# Fitting a minibinder to a response regulator domain

A phenylalanine sits on one of this target's helices, between two glutamates, offering a greasy ring in charged surroundings. The target is a response regulatory domain-containing protein from a Verrucomicrobiota bacterium, and the starting design is a helical minibinder of 94 residues. Nothing here is measured: the structures are computed, and each change in binding is a model's judgment of the interface.

Target sequence: MQVLNSSLNHREESGAQASPLGVSADHSVWLLDDDASMLKALGRLLVSAGFNVEKFNHPGAFLARLRQVKCRVAVLDVWMPDMNGLEVQAFLGEVSPKTRIIFISGRDEPSVRQTALDAGAFGFLAKPFEDEVLIQSVRQALDGHSRISKTA

Starting design: SAFEEFFGFSFEELMELIEEIEKNPDERKEFQEELEKARGQSREELREEFQKAVEELKAARASGDEKRRKKAKRRFARFFLVYIEVAAEREAQQ

Computed backbone of the complex, before any changes:
């Protein structure tokens, strides 16, 4: 089924629009956090580690961007008032199922962690976390390593 | 699916409802009116309206009233599309 101009149903068409030689959006790390200070800090950290980063302060804008391109790795805050990170994961599972998701959370609730992992999250990091742990998680997610495949 | 667990209906049904909004002139007109209204609302006001739409989905599902449930799904689909369009417009203006 094809829906006109819907970002949630552009996975076939968006893939065709990605540049074969320039894959910046396909290799970009998308970072979503409604906390502007955290977004800035994490963005600077990941850029300084050598990643291309797209930053989103609003989950609606994040989902709308998927109409144009897909991301390989998304770093999502769990606790956002507009739409929480698990809800964003649910949309991503439908429109961009190959996207590897790393959650960050100010609170490590076992049921939330388990829900995220059961839905296929690549990683789940409770704040506070070491900068290097996030950097390595993103690097592994971009390199094609599977957390589930590696343990199986 | 995780989408079905969170929202109480399938993603395929959401896409069908959005497609109806785009194809049906009356639905498209109503969408455009709501979009224009939303452009005048604050982020907090839009957040509250989105949450109301989600809560009505849950309440309608719990009620067992299929007419109420169908109506809640259509409202959710229309407002979701409005919500992401306004968010994208505002992000692009930064």
């Amino acid at each position: 089924m094809q829906v006109l101009n819907s970002s949630l149903n552009h996975r076939e068409e968006s893939g065709a629009q990605a540049s074969p030689l320039g894959v910046s959006a396909d290799h970009s790390v998308w970072l979503l956090d409604d906390d502007a200070s955290m977004l800035k800090a994490l963005g600077r950290l990941l850029v300084s580690a050598g990643f291309n980063v797209e930053k989103f302060n609003h989950p609606g804008a994040f989902l709308a961007r998927l109409r144009q391109v897909k991301c390989r790795v998304a770093v999502l805050d769990v606790w956002m008032p507009d739409m929480n990170g698990l809800e964003v994961q649910a949309f991503l599972g439908e429109v961009s199922p190959k996207t590897r998701i790393i959650f960050i959370s100010g609170r490590d609730e076992p049921s939330v962690r388990q829900t995220a992992l059961d839905a296929g999250a690549f990683g789940f990091l409770a704040k506070p976390f070491e900068d290097e742990v996030l950097i390595q998680s993103v690097r592994q997610a971009l390199d094609g390593h599977s957390r589930i495949s590696k343990t199986a | 699916s995780a989408f079905e667990e969170f929202f109480g209906f399938s993603f395929e049904e959401l896409m069908e409802l959005i497609e109806e909004i785009e194809k049906n002139p009356d639905e498209r007109k109503e969408f455009q009116e709501e979009l224009e209204k939303a452009r005048g609302q604050s982020r907090e006001e839009l957040r509250e309206e989105f949450q109301k739409a989600v809560e009505e989905l849950k309440a309608a599902r719990a009620s067992g009233d299929e007419k109420r449930r169908k109506k809640a799904k259509r409202r959710f689909a229309r407002f979701f599309l409005v919500y992401i369009e306004v968010a994208a417009e505002r992000e692009a203006q930064q």

That ring is the target's F91. Every replacement is made in the binder, on the running best.

## Trial 1: R43Y and R47H

In binder helix 4, R43 hydrogen-bonds to target N57, touches H58 and forms a salt bridge with D82, while R47 rests on target P81 and D82. The variant is predicted to be the weaker binder. Y43 keeps only H58, H47 hydrogen-bonds to D82 but leaves P81, and the binder shifts. Two rings may fit this loop surface poorly, though neither can be blamed alone.

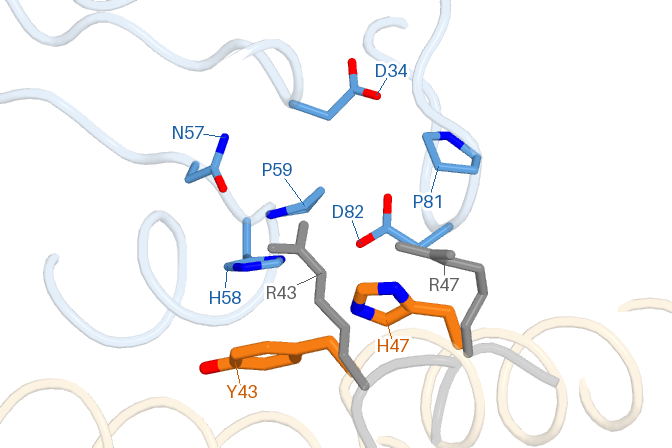
R43Y and R47H near target N57, H58, P81 and D82, with old side chains gray, new ones orange and target residues blue. These views use one predicted model apiece and draw its polar contacts as dashes; the description keeps to bonds found in a majority of the models.

## Trial 2: F7M and M15I

F7, in binder helix 1, lies against target E87 and F91; M15, in helix 2, touches target L8. The modeled complex suggests that the pair loosens binding. M7 retains only F91, and I15 finds no lasting partner. Either loss of packing could be responsible.

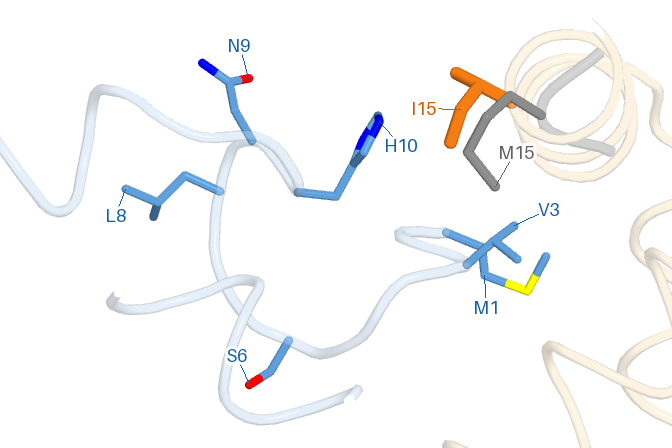
M15I, with target residues including V3, S6 and L8.

## Trial 3: A2M

A2, near the start of binder helix 1, touches only target A90. For A2M, predicted binding is higher, and it becomes the running best. Methionine extends to target L86, Q89 and A119 while keeping A90, probably covering greasy surface beyond alanine's reach. The binder also shifts, and its Y83 gains a hydrogen bond to the target's D82 backbone.

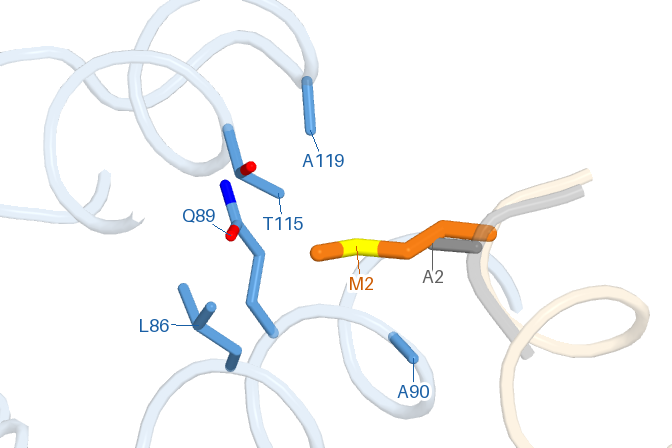
A2M among target L86, Q89, A90 and A119.

## Trial 4: F7H

Binder F7, spanning target E87 and F91, now changes alone. What F7H does to binding, by prediction, is weaken it. Histidine keeps F91 but loses E87, as methionine did. The spot seems to favor a broad, nonpolar ring over a smaller, polar one.

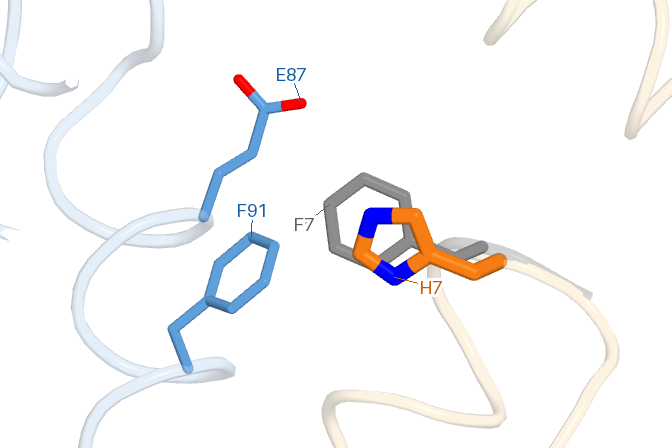
F7H beside target E87 and F91.

## Trial 5: Y83K

Y83, in binder helix 5, leans on target H58 and hydrogen-bonds to the D82 backbone. Built from the running best, the Y83K variant is computed to be the weaker binder. Lysine preserves the hydrogen bond but gives up H58, and the binder shifts. The ring's packing likely supplies something that hydrogen bonding alone cannot.

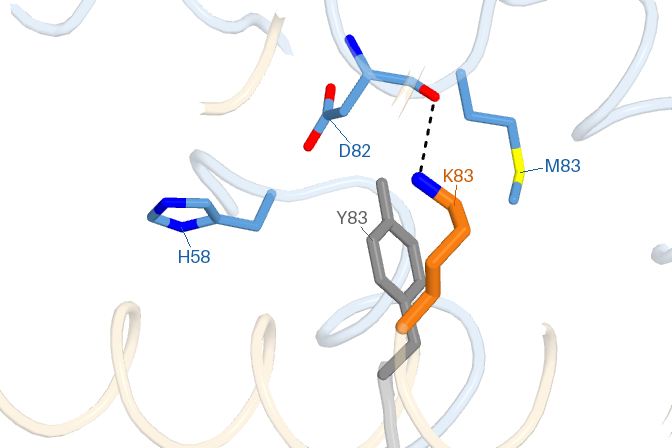
Y83K near target H58, D82 and M83.

## Trial 6: Q32N and R47I

Q32, in binder helix 3, has no regular target contact, while R47 lies on target P81 and D82. The model suggests that these replacements leave binding about the same, so neither is kept. N32 stays clear, and I47 covers the same two residues. Nonpolar packing may be enough here, without a positive charge.

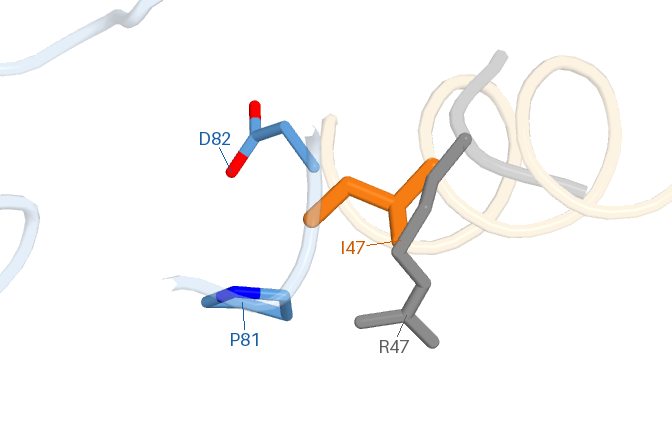
R47I against target P81 and D82.

## Trial 7: F11M

F11, in binder helix 2, touches target F91, E94 and V95. For F11M, expected binding is steady, and the running best stands. Methionine reaches the same partners, suggesting that this patch accepts hydrophobic bulk without requiring a ring.

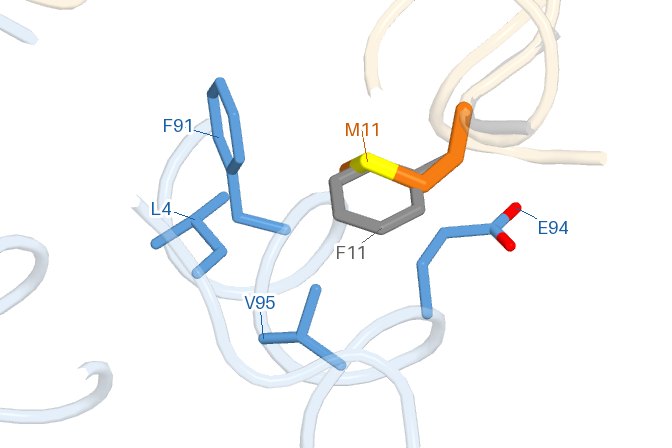
F11M beside target F91, E94 and V95.

## Trial 8: M15E and Y83W

Binder M15 by now has no consistent target contact; Y83 still meets target H58 and the D82 backbone. Their replacement is predicted to strengthen binding, and both are carried forward. E15 stays off the target, whereas W83 spreads across target H58, P59, G60, D82 and M83, without the former hydrogen bond. The larger ring is the likelier cause, although neither replacement is tested alone.

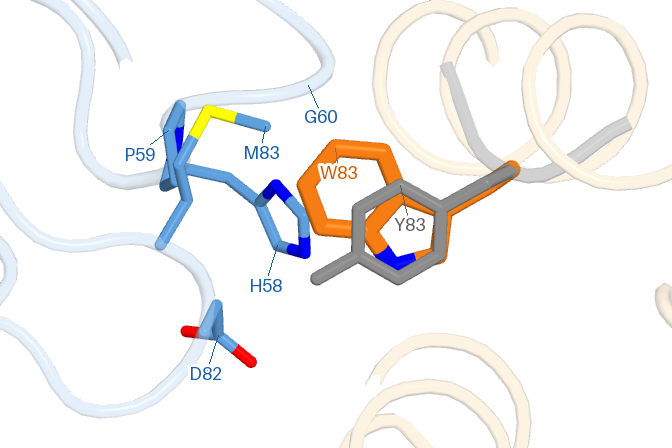
Y83W among target H58, P59, G60, D82 and M83.

## Trial 9: F11L and E91R

Binder F11 covers target F91, E94 and V95. Binder E91, in helix 5, touches target F56 and A61 and hydrogen-bonds to the N57 backbone. The variant is predicted to be neither stronger nor weaker, and is set aside. L11 keeps the same partners. R91 keeps the packing, forms a salt bridge with target E54 and hydrogen-bonds to the K55 backbone instead, while binder R43 loses a bond to N57. These polar exchanges may roughly cancel.

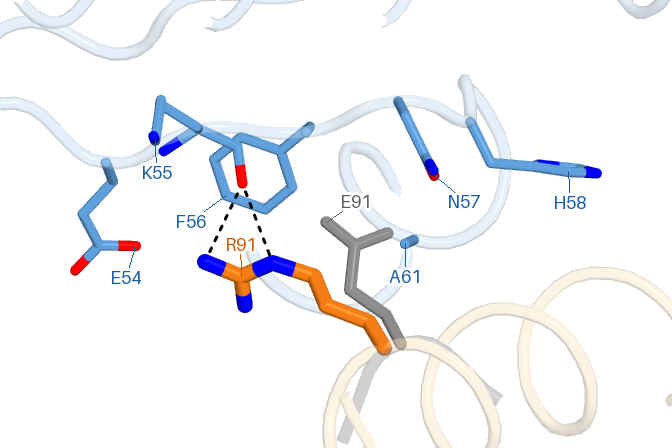
E91R near target E54, K55, F56, N57 and A61.

## Trial 10: A87K

A87, in binder helix 5, sits against target H58, G60 and A61. The modeled complex suggests that A87K loosens binding. Lysine touches the same residues, but binder E91 loses target F56. Glycine and alanine let a helix approach closely, so a long, charged chain probably crowds the fit.

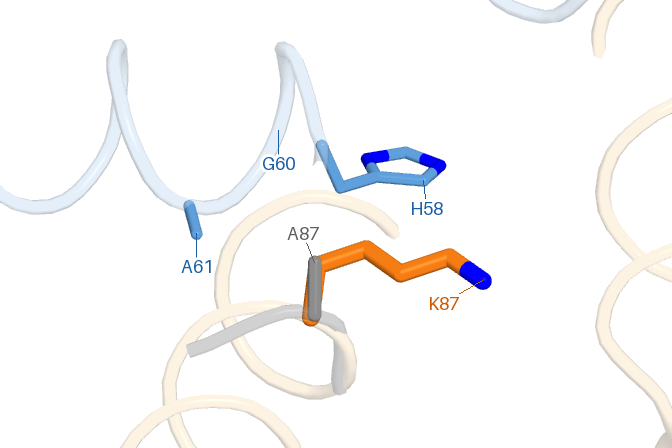
A87K against target H58, G60 and A61.

## Trial 11: R43T

Binder R43 still hydrogen-bonds to target N57, touches H58 and pairs with D82. For R43T, computed binding holds about level, and the replacement is not adopted. Threonine only grazes H58 and D82. Arginine's bonds thus appear dispensable, perhaps because water competes for them, and their loss alone is unlikely to explain trial 1.

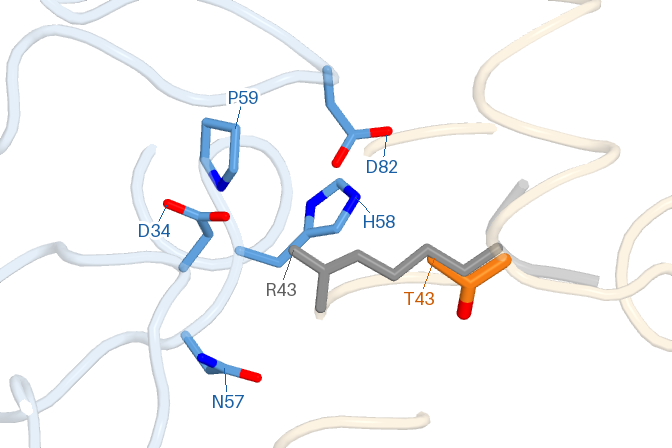
R43T near target N57, H58 and D82.

## Trial 12: R47E and L81N

Binder R47 rests on target P81 and now forms a salt bridge with D82; L81, in binder helix 5, just brushes target R67. The predicted effect of the pair is to weaken binding. E47 keeps the packing but puts a negative charge beside D82, while N81 grazes target V3. Since isoleucine is tolerated at 47, repulsion is more plausible than the missing salt bridge, though L81N may contribute.

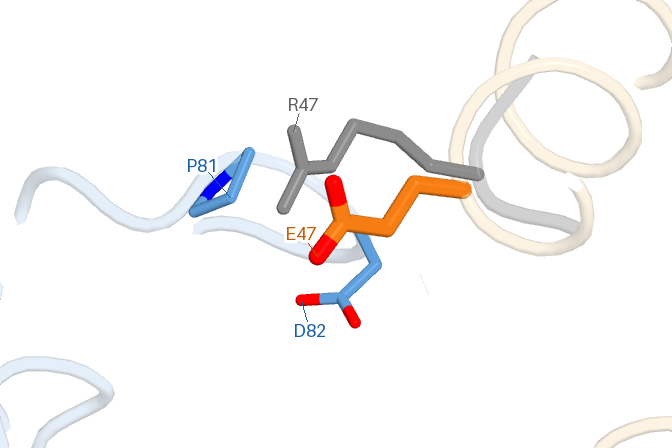
R47E beside target P81 and D82.

## Trial 13: F7H and E22S

Binder F7 packs against target E87 and F91, and E22, in helix 2, forms a salt bridge with target R67. This variant is predicted to be by far the weaker binder. Neither new residue holds a contact, and the binder docks differently. F7H is unfavorable alone, and removing the salt bridge too may destabilize the arrangement, but E22S has no separate test.

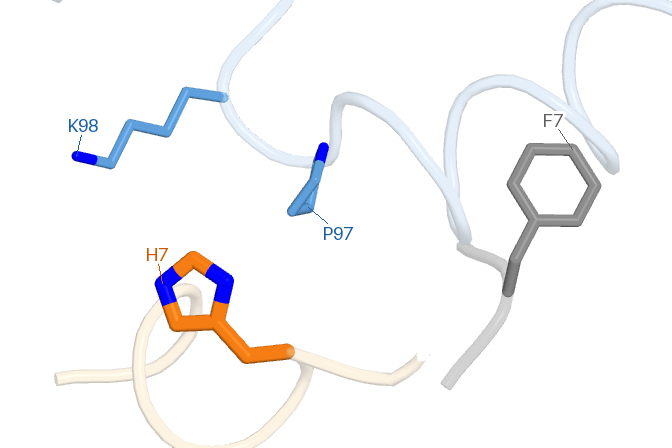
F7H, with the old binder laid onto the new pose and target P97 and K98 drawn.

## Trial 14: F6K

F6, in binder helix 1, covers target L86, E87 and A90. The model suggests that F6K does little to change binding, and it is not retained. Lysine touches only L86. The contacts do not explain why losing the others costs so little.

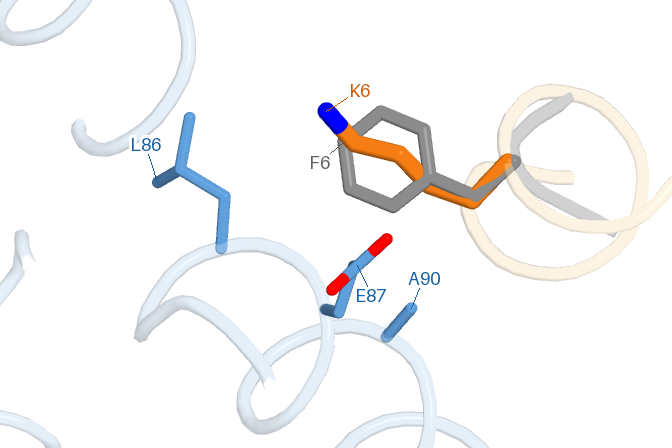
F6K near target L86, E87 and A90.

## Trial 15: E91D

Binder E91 reaches target F56, A61 and the N57 backbone. For E91D, predicted binding is steady, so glutamate stays. The shorter aspartate touches only A61. Together with trial 9, this suggests that the position is forgiving of both length and charge.

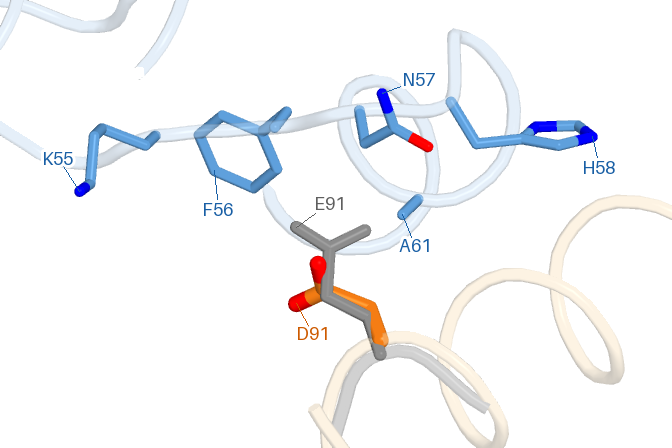
E91D near target F56, N57 and A61.

## Trial 16: I84K

I84, in binder helix 5, nestles against target G60 and A64. What I84K is expected to do to binding is weaken it greatly. Lysine loses G60 and brings its positive charge close to target R67; the binder shifts, and its W83 leaves target D82. Repulsion and the loss of snug hydrophobic packing probably act together.

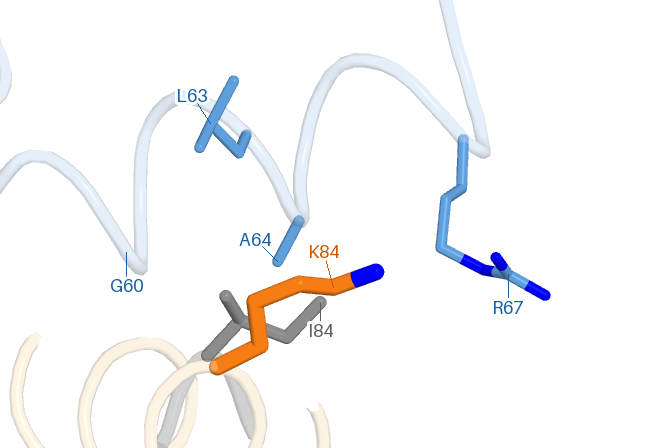
I84K near target G60, A64 and R67.

## Trial 17: Q51M

Q51, in binder helix 4, hydrogen-bonds to the backbone of target P81. The Q51M variant is modeled as neither stronger nor weaker, and is not kept. Methionine cannot donate that bond and scarcely meets P81, so the bond seems to contribute little.

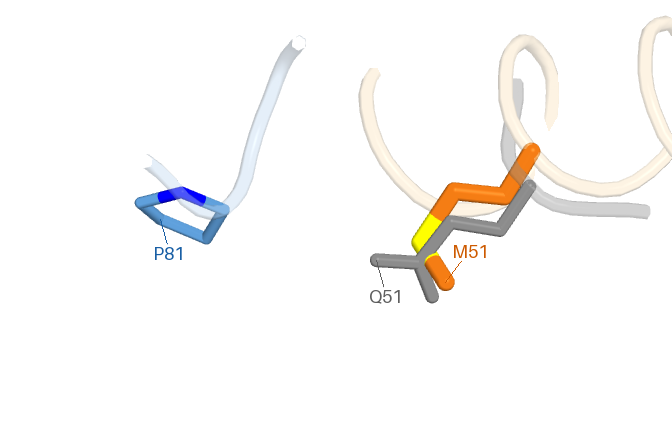
Q51M beside target P81.

## What the predictions favor

The overall best comes from trial 8 and carries A2M, M15E and Y83W. It is predicted to bind far better than the start, with a confidently modeled interface.

Final design: SMFEEFFGFSFEELEELIEEIEKNPDERKEFQEELEKARGQSREELREEFQKAVEELKAARASGDEKRRKKAKRRFARFFLVWIEVAAEREAQQ

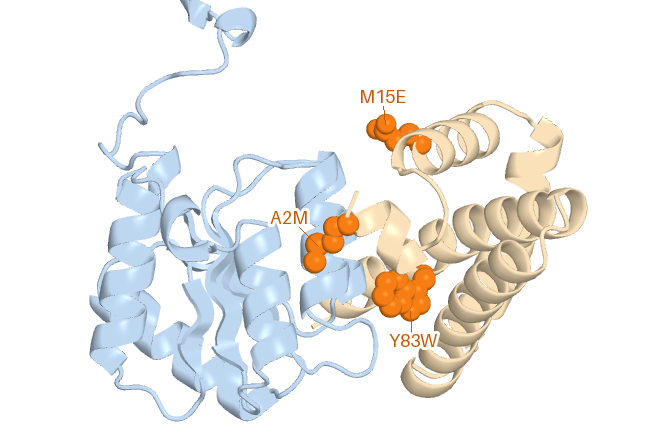
The final complex, with the target pale blue, the binder pale orange and side chains that differ from the start as orange spheres.

The predictions favor hydrophobic coverage of two patches. Along the target helix bearing F91, they prefer a long nonpolar side chain at binder position 2 and phenylalanine at 7, while position 11 accepts phenylalanine, methionine or leucine. Around target G60, they favor a large aromatic at binder position 83, a branched hydrophobic residue at 84 and a small one at 87. Binder F3, F50 and F80 also pack against the target, but remain untested.

Binder positions 6, 43, 51 and 91 tolerate some change, and their polar bonds, where present, appear to matter less than that packing. The predictions argue against histidine at 7 and lysine at 83, 87 and especially 84, near target R67. More tentatively, they discourage a negative charge at 47, beside target D82, and favor keeping binder E22 opposite target R67.